# Shaping a nanobody against a bacterial DUF3303 protein

The target, a DUF3303 domain-containing protein: MLMIWHMEHRHTGETCFSGDEAKKALWDQAIESAKENGVTVLQFLVNASAHRFFFVIEAPDYDSIEETFGRCKTLGELEITPVRNW

The starting nanobody: EVQLVESGGGVVQPGGSLRLSCAASGSLSDLVATAWYRQAPGKQRELVALITAIGKITSADSVKGRFTISRVNAKDTVYLQMNSLRPEDTALYYCYMLYFRRGSLEEYWGQGTLVTVSS

The two are predicted to dock like this:
């Protein structure tokens, strides 16, 4: 049974990794691992000037999201919120 | 503690080739990315080429078409094949590895291997 979640990542200008290809690879790895954890990225949107990522994802539970994206907490904050269609 | 051991540097004429290699001492898990950086005298350290654990490659514009980064999937070993070498490639070349271990990112740097391109 799949639920819909909103996930926001935020960092600061001081911790920004946009020029760090190695750290950007951690996000790429997380996104690539999503399918094998039962997680589907429905949308991925970026506000670069505000240092924010916005995801709409489909996942069976919180643990599957943490298995997929939890390591990205080393690069900033994650806020994971269950949501539903209007 | 992880140590990176580089080899393959040396003196070569312009137009020549060198192959750098780097191996991690010890067994490591959760490699995120590995790369070669270089630093010429009086300049800042710069990325030469990077390969991620999933195989995505990034190279500096100054070396595209001449340098090729690769890694051996079953080992924590990375190579840099350098062809068509130029005097401006003269630098100390550093191996770099980024791991996700024990809930944090861990960066490891080699001691550097000198590449000198001169006639």
């Amino acid at each position: 049974m799949l639920m819909i979640w909103h996930m926001e990542h935020r960092h600061t200008g001081e911790t920004c990794f946009s020029g760090d290809e190695a750290k950007k690879a951690l996000w790429d790895q997380a996104i690539e691992s999503a399918k094998e954890n039962g997680v589907t990225v429905l949308q991925f949107l970026v506000n670069a000037s505000a240092h924010r990522f916005f995801f709409v994802i489909e996942a069976p539970d919180y643990d599957s999201i943490e298995e997929t994206f939890g390591r990205c907490k080393t690069l900033g904050e994650l806020e994971i919120t269950p949501v539903r269609n209007w | 503690e992880v140590q990176l051991v580089e080899s393959g540097g040396g003196v070569v004429q312009p137009g020549g080739s060198l192959r750098l290699s780097c191996a991690a001492s010890g067994s490591l898990s959760d490699l995120v990315a590995t790369a070669w950086y270089r630093q010429a005298p009086g300049k800042q350290r710069e990325l030469v080429a990077l390969i991620t654990a999933i195989g995505k490659i990034t190279s500096a514009d100054s070396v595209k078409g001449r340098f090729t980064i690769s890694r051996v999937n079953a080992k924590d070993t990375v190579y840099l094949q350098m062809n068509s070498l130029r005097p401006e490639d003269t630098a100390l070349y550093y191996c770099y590895m980024l791991y996700f271990r024990r809930g944090s990112l861990e960066e490891y740097w080699g001691q550097g291997t000198l590449v000198t391109v001169s006639s």

The site is helical. Target Ala22, Ala25, Leu26 and Leu75 offer nonpolar surface, alongside charged residues such as Glu21, Asp28 and Arg71. All three binding loops (CDRs) reach it.

Structures and binding effects here are a model's plausible guesses, not measurements. Numbering is sequential along each chain, and residues below are the nanobody's unless assigned to the target. Each step modifies the template, the best design so far.

## Step 1: E106P

Glu106 in CDR3 has no stable target contact. Tighter or looser binding after E106P?

Result: Neither, by prediction, so the template stays. Proline also lacks a lasting contact, and Leu31 loses its backbone hydrogen bond to target Gln29 at no apparent cost.

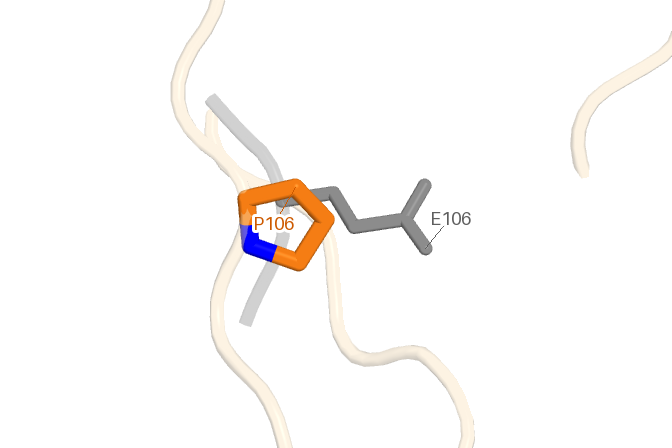
E106P, with the old side chain gray and the new orange; target residues, blue elsewhere, are too distant to draw. Each close-up shows one of several predicted models, with close polar atoms joined by dashes; the text follows the consensus of the predictions, so the two can differ.

## Step 2: G103D

Gly103 in CDR3 grazes target Thr74. Does the G103D variant hold on more tightly?

Result: Seemingly not; its predicted grip stays similar. Aspartate remains just as peripheral and is not kept.

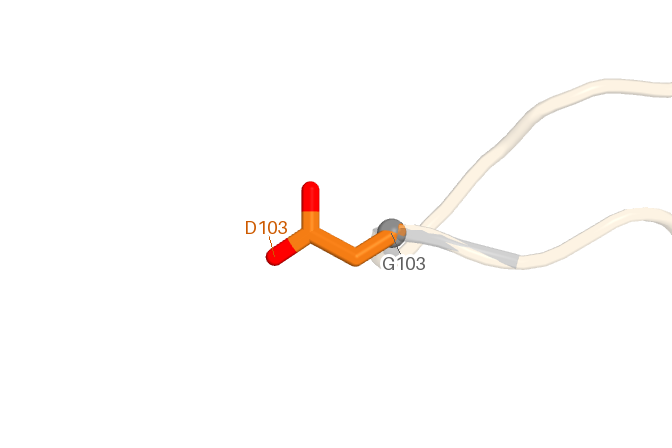
G103D, with no target residue near enough to draw.

## Step 3: Y99Q, F100Y, R102D

In CDR3, Phe100 rests against target Arg71 and Thr74, while Tyr99 and Arg102 have no regular partners. Are these three replacements favourable or unfavourable?

Result: Favourable for predicted binding, and all three enter the template. Tyr100 keeps both contacts, Gln99 and Asp102 gain none, and Leu31's backbone bond to target Gln29 disappears. The contacts do not explain the gain, and no single replacement can claim it.

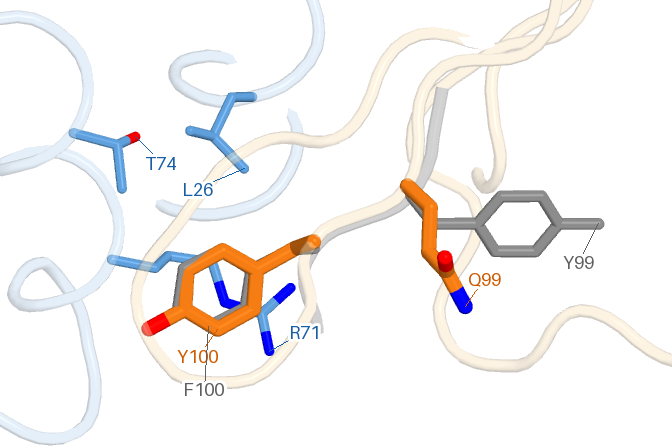
F100Y and Y99Q with target Leu26, Arg71 and Thr74.

## Step 4: G103D, S104A

Gly103 and Ser104 only brush target Thr74. If we make both replacements, do we lose affinity?

Result: No, predicted affinity is kept, and the template stands. Both contacts remain slight. Val32 gains a backbone hydrogen bond to target Gln29, without evident benefit.

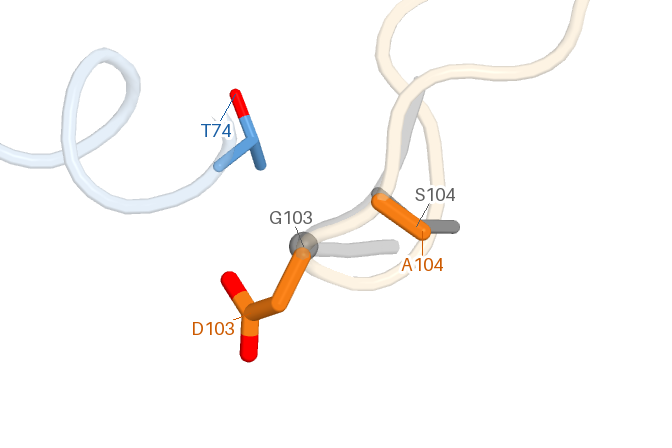
G103D and S104A with target Thr74.

## Step 5: D30N, L50D, S104M

Asp30 in CDR1 forms a salt bridge with target Arg71, Leu50 in CDR2 lies against target Glu21 and Ala22, and Ser104 skims target Thr74. Is replacing all three good or bad for binding?

Result: Very bad, by prediction. The variant cannot be placed reliably. Asp50 may repel target Glu21, and Asn30 cannot form a salt bridge, but the effects are not separated.

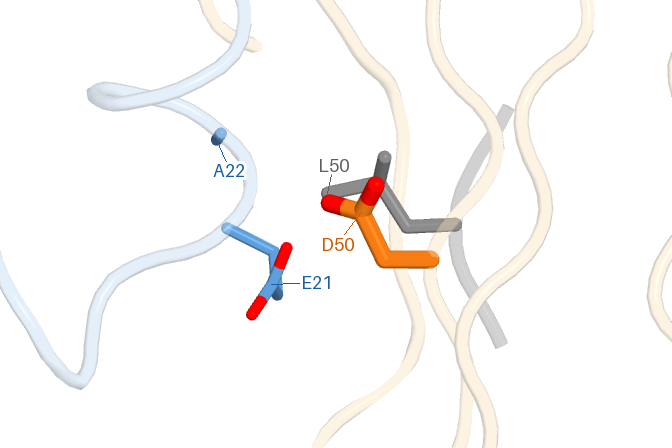
L50D with target Glu21 and Ala22.

## Step 6: L105F

Leu105 in CDR3 nestles among target Leu26, Thr74 and Leu75. Tighter or looser binding after L105F?

Result: Far looser in the model, with no trustworthy arrangement. Phenylalanine is also hydrophobic, so its larger, rigid ring probably fits poorly here.

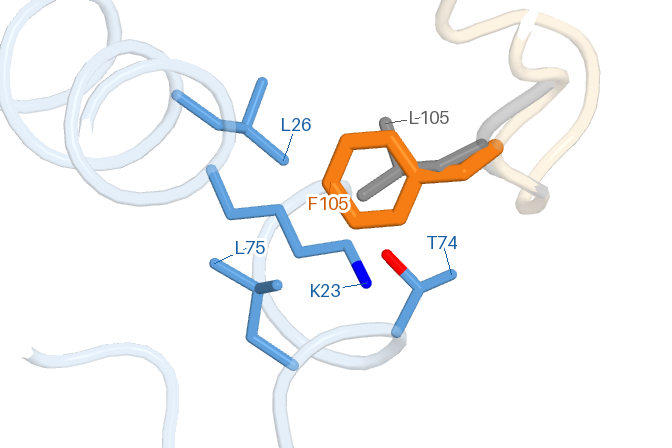
L105F with target Lys23, Leu26, Thr74 and Leu75.

## Step 7: Y96T

Tyr96 in CDR3 covers target Ala22. Does the Y96T variant hold on more tightly?

Result: Seemingly not; its predicted grip loosens greatly. Threonine loses the contact, probably because it is too short. Glu107 also ceases to sit near the like-charged target Asp20, but any relief fails to compensate.

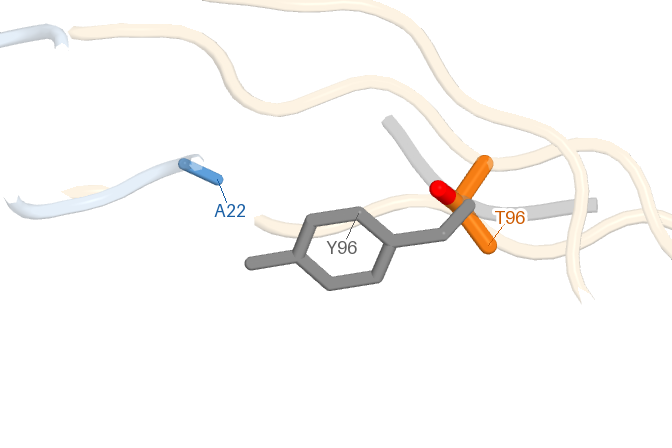
Y96T with target Ala22.

## Step 8: L98T, S104P, L105F

Leu98 in CDR3 presses against target Ala22 and Lys23. Ser104 grazes target Thr74, and Leu105 meets target Leu26, Thr74 and Leu75. Is this trio of replacements favourable or unfavourable?

Result: Strongly unfavourable for predicted binding, and the new contacts are uncertain. L105F alone does comparable harm, so we cannot judge the other two.

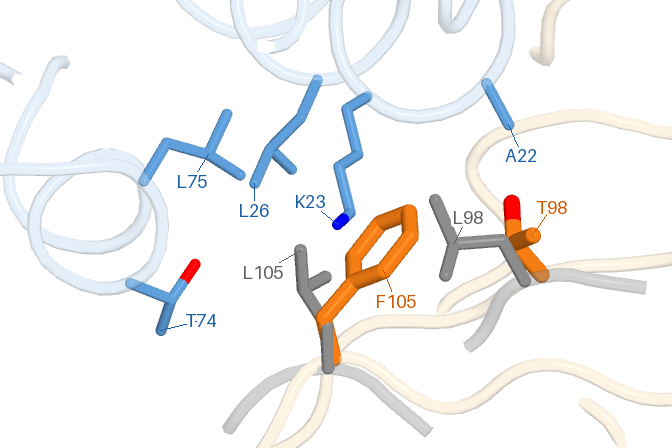
L105F and L98T with target Ala22, Lys23, Leu26, Thr74 and Leu75.

## Step 9: L98R, Y100R

Leu98 contacts target Ala22 and Lys23, and Tyr100 contacts target Arg71 and Thr74. If both become arginine, do we lose affinity?

Result: Yes, predicted affinity falls sharply, and no dependable complex emerges. Each arginine would approach a positive target residue, so repulsion is plausible at either position.

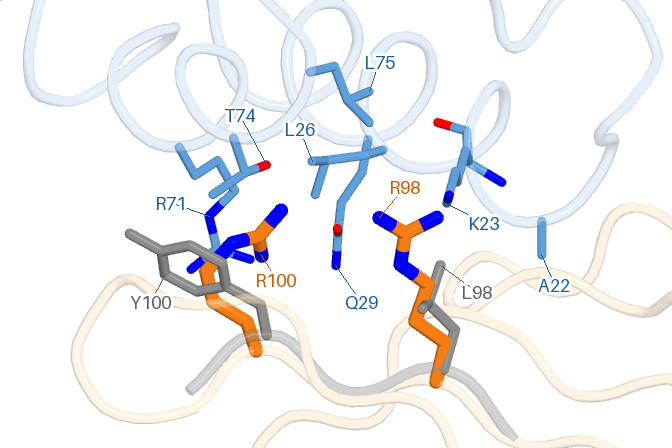
L98R and Y100R overlaid on the template's pose, with target residues including Ala22, Lys23, Arg71 and Thr74.

## Step 10: G103D

Gly103 still brushes target Thr74, now in the template from step 3. Good or bad for binding: G103D alone?

Result: Neither good nor bad, the model suggests, and glycine stays. Aspartate again makes only glancing contact, so its charge probably matters little.

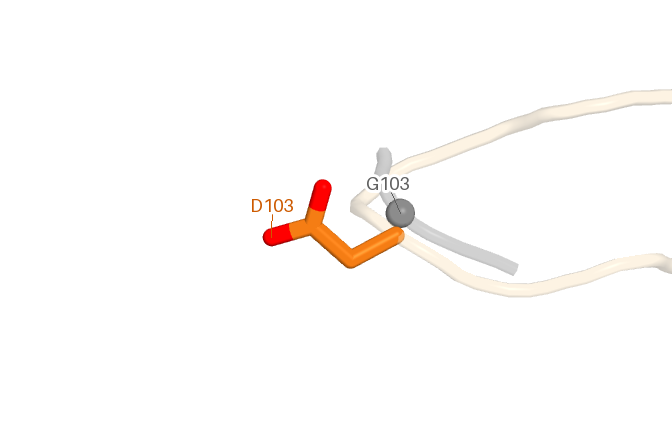
G103D, with no target residue within drawing distance.

## Step 11: K56N, Y100Q

Lys56 in CDR2 forms a salt bridge with target Asp28, and Tyr100 leans on target Arg71 and Thr74. Tighter or looser binding after both replacements?

Result: Much looser, as computed. Asn56 merely grazes target Glu32. Gln100 lies against target Leu26 and Arg71, hydrogen bonding to the latter's backbone and to target Thr74. Val32 gains a backbone bond to target Gln29, and Leu105 trades target Leu26 for Lys23. The new hydrogen bonds apparently cannot repay the loss of the salt bridge, the ring, or both.

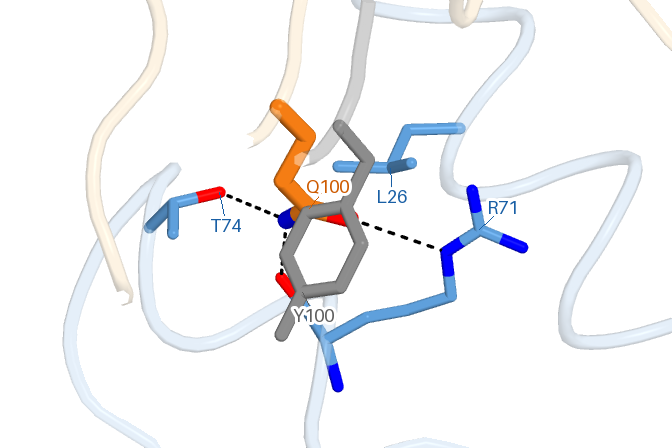
Y100Q with target Leu26, Arg71 and Thr74.

## Step 12: A53V, L98R

Ala53 in CDR2 just reaches target Gln29, while Leu98 sits against target Ala22 and Lys23. Does this double variant hold on more tightly?

Result: Seemingly not; its predicted grip is far weaker and its placement uncertain. Both variants carrying L98R fare badly, suggesting that positive charge is unwelcome there, though neither isolates it.

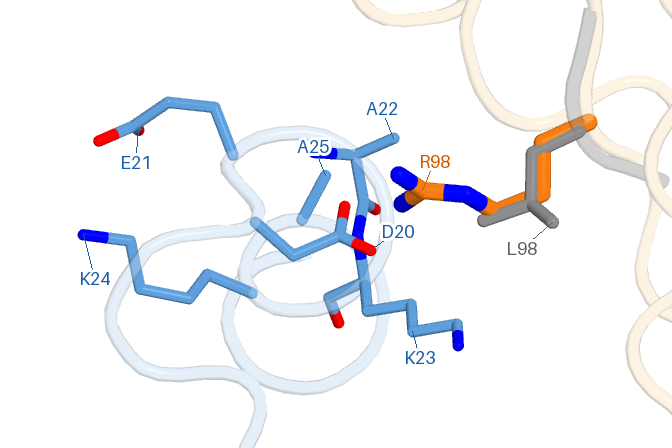
L98R overlaid on the template's pose, with target Asp20 through Ala25.

## Step 13: Y96H, Y100N, G103T

Tyr96 covers target Ala22, Tyr100 meets target Arg71 and Thr74, and Gly103 skims that same threonine. Are these replacements favourable or unfavourable?

Result: Highly unfavourable for modelled binding, with no credible docking. Shrinking both tyrosines probably removes useful packing, although Thr103 could also contribute.

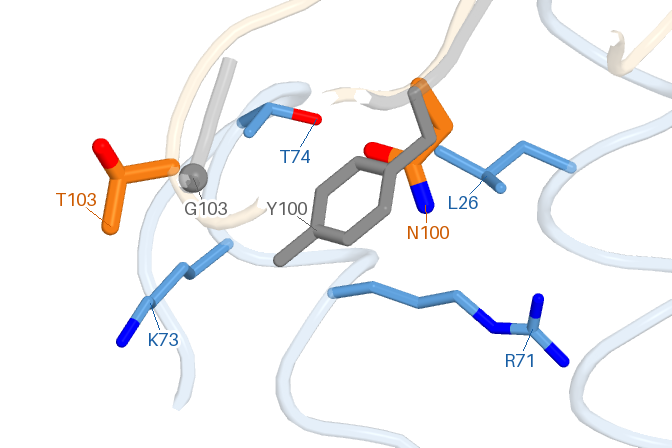
Y100N and G103T with target Leu26, Arg71, Lys73 and Thr74.

## Step 14: S104A, E106P

Ser104 lightly touches target Thr74, and Glu106 has no consistent partner. If we make both replacements, do we lose affinity?

Result: No, we gain predicted affinity, and both join the template. Their contacts are unchanged. Val32 gains its backbone bond to target Gln29, but that also happens in neutral step 4. Perhaps the pair steadies CDR3, though neither replacement brings a gain in its earlier setting.

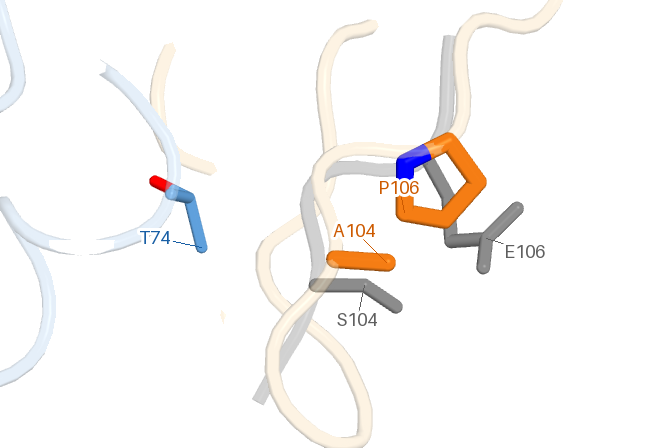
S104A and E106P with target Thr74.

## Step 15: T52S

Thr52 in CDR2 rests on target Ala25. Good or bad for binding: T52S?

Result: Good, by prediction, and it enters the template. Serine only brushes target Ala25 and Val32 loses its backbone bond, but Ile54 regains a contact with target Asp28 seen in the starting design. Removing a methyl group may let the loop settle better.

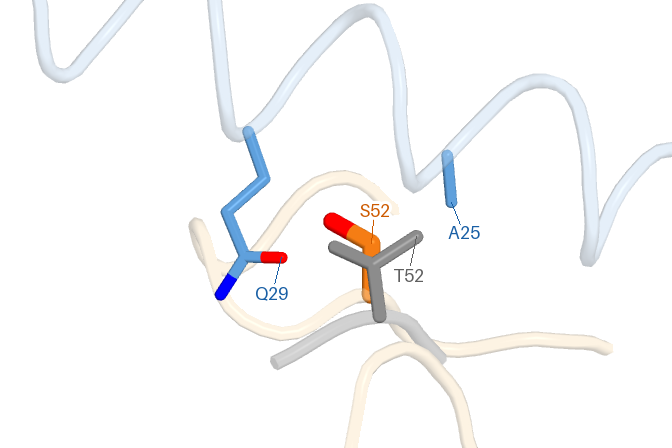
T52S with target Ala25 and Gln29.

## Step 16: I54A

Ile54 in CDR2 spans target Asp28, Gln29 and Glu32. Tighter or looser binding after I54A?

Result: Looser in the model, so isoleucine stays. Alanine retains only a faint touch on target Glu32. Even polar residues offer carbon atoms for packing, and alanine is probably too short to use them.

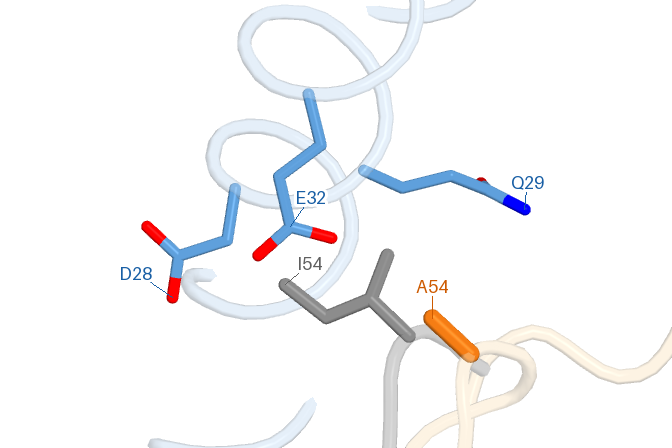
I54A with target Asp28, Gln29 and Glu32.

## Step 17: Y100M, L105F

Tyr100 lies against target Arg71 and Thr74, and Leu105 against target Leu26, Thr74 and Leu75. Does replacing both give a tighter hold?

Result: Seemingly not; the predicted grip loosens greatly, leaving no reliable structure. L105F could account for this alone, so methionine's effect is unknown.

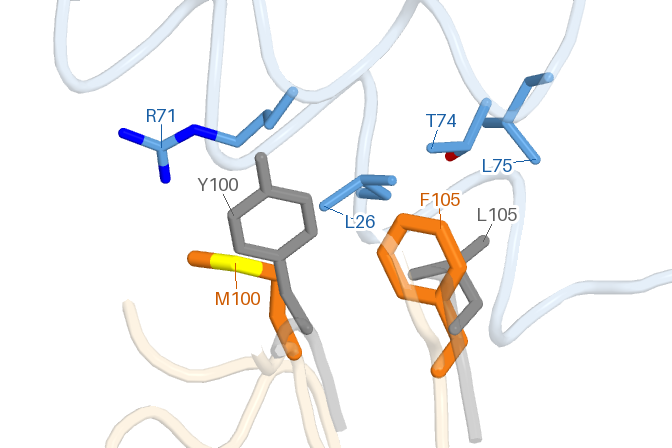
L105F and Y100M with target Leu26, Arg71, Thr74 and Leu75.

## What this target wants

The best design comes from step 15 and carries T52S, Y99Q, F100Y, R102D, S104A and E106P. It is predicted to bind far better than the start, with a confidently modelled interface.

Its sequence: EVQLVESGGGVVQPGGSLRLSCAASGSLSDLVATAWYRQAPGKQRELVALISAIGKITSADSVKGRFTISRVNAKDTVYLQMNSLRPEDTALYYCYMLQYRDGALPEYWGQGTLVTVSS

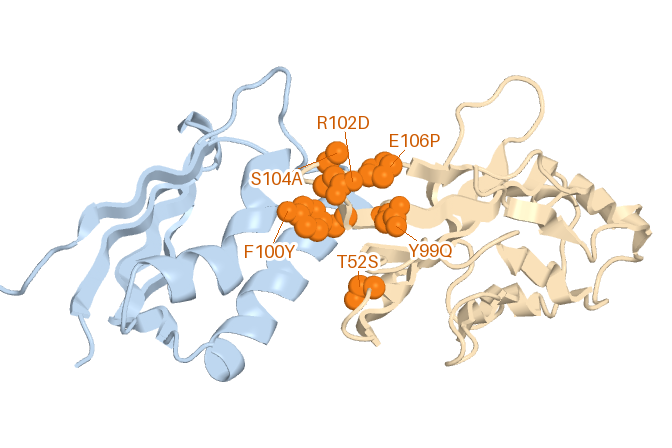
The final complex, target pale blue and nanobody pale orange, with changed side chains as orange spheres.

The predictions favor a snug, largely nonpolar centre. Ala33, Leu50, Tyr96 and Leu98 surround target Ala22, Val32 covers target Ala25 and Leu26, and Leu105 fits against target Leu26, Thr74 and Leu75. Single replacements give the clearest evidence: tyrosine over threonine at 96, leucine over phenylalanine at 105, and isoleucine over alanine at 54.

Around that centre, the favored design keeps an aromatic ring at 100 and two salt bridges, Asp30 to target Arg71 and Lys56 to target Asp28, though these positions change only in combinations. The predicted gains come with a smaller side chain at 52 and with grouped CDR3 replacements that preserve the main packing.

The predictions argue against enlarging Leu105 or trimming Tyr96 or Ile54 and, less certainly, against placing charges at 50 or 98 beside like charges on the target. They favor preserving fit over simply adding hydrogen bonds.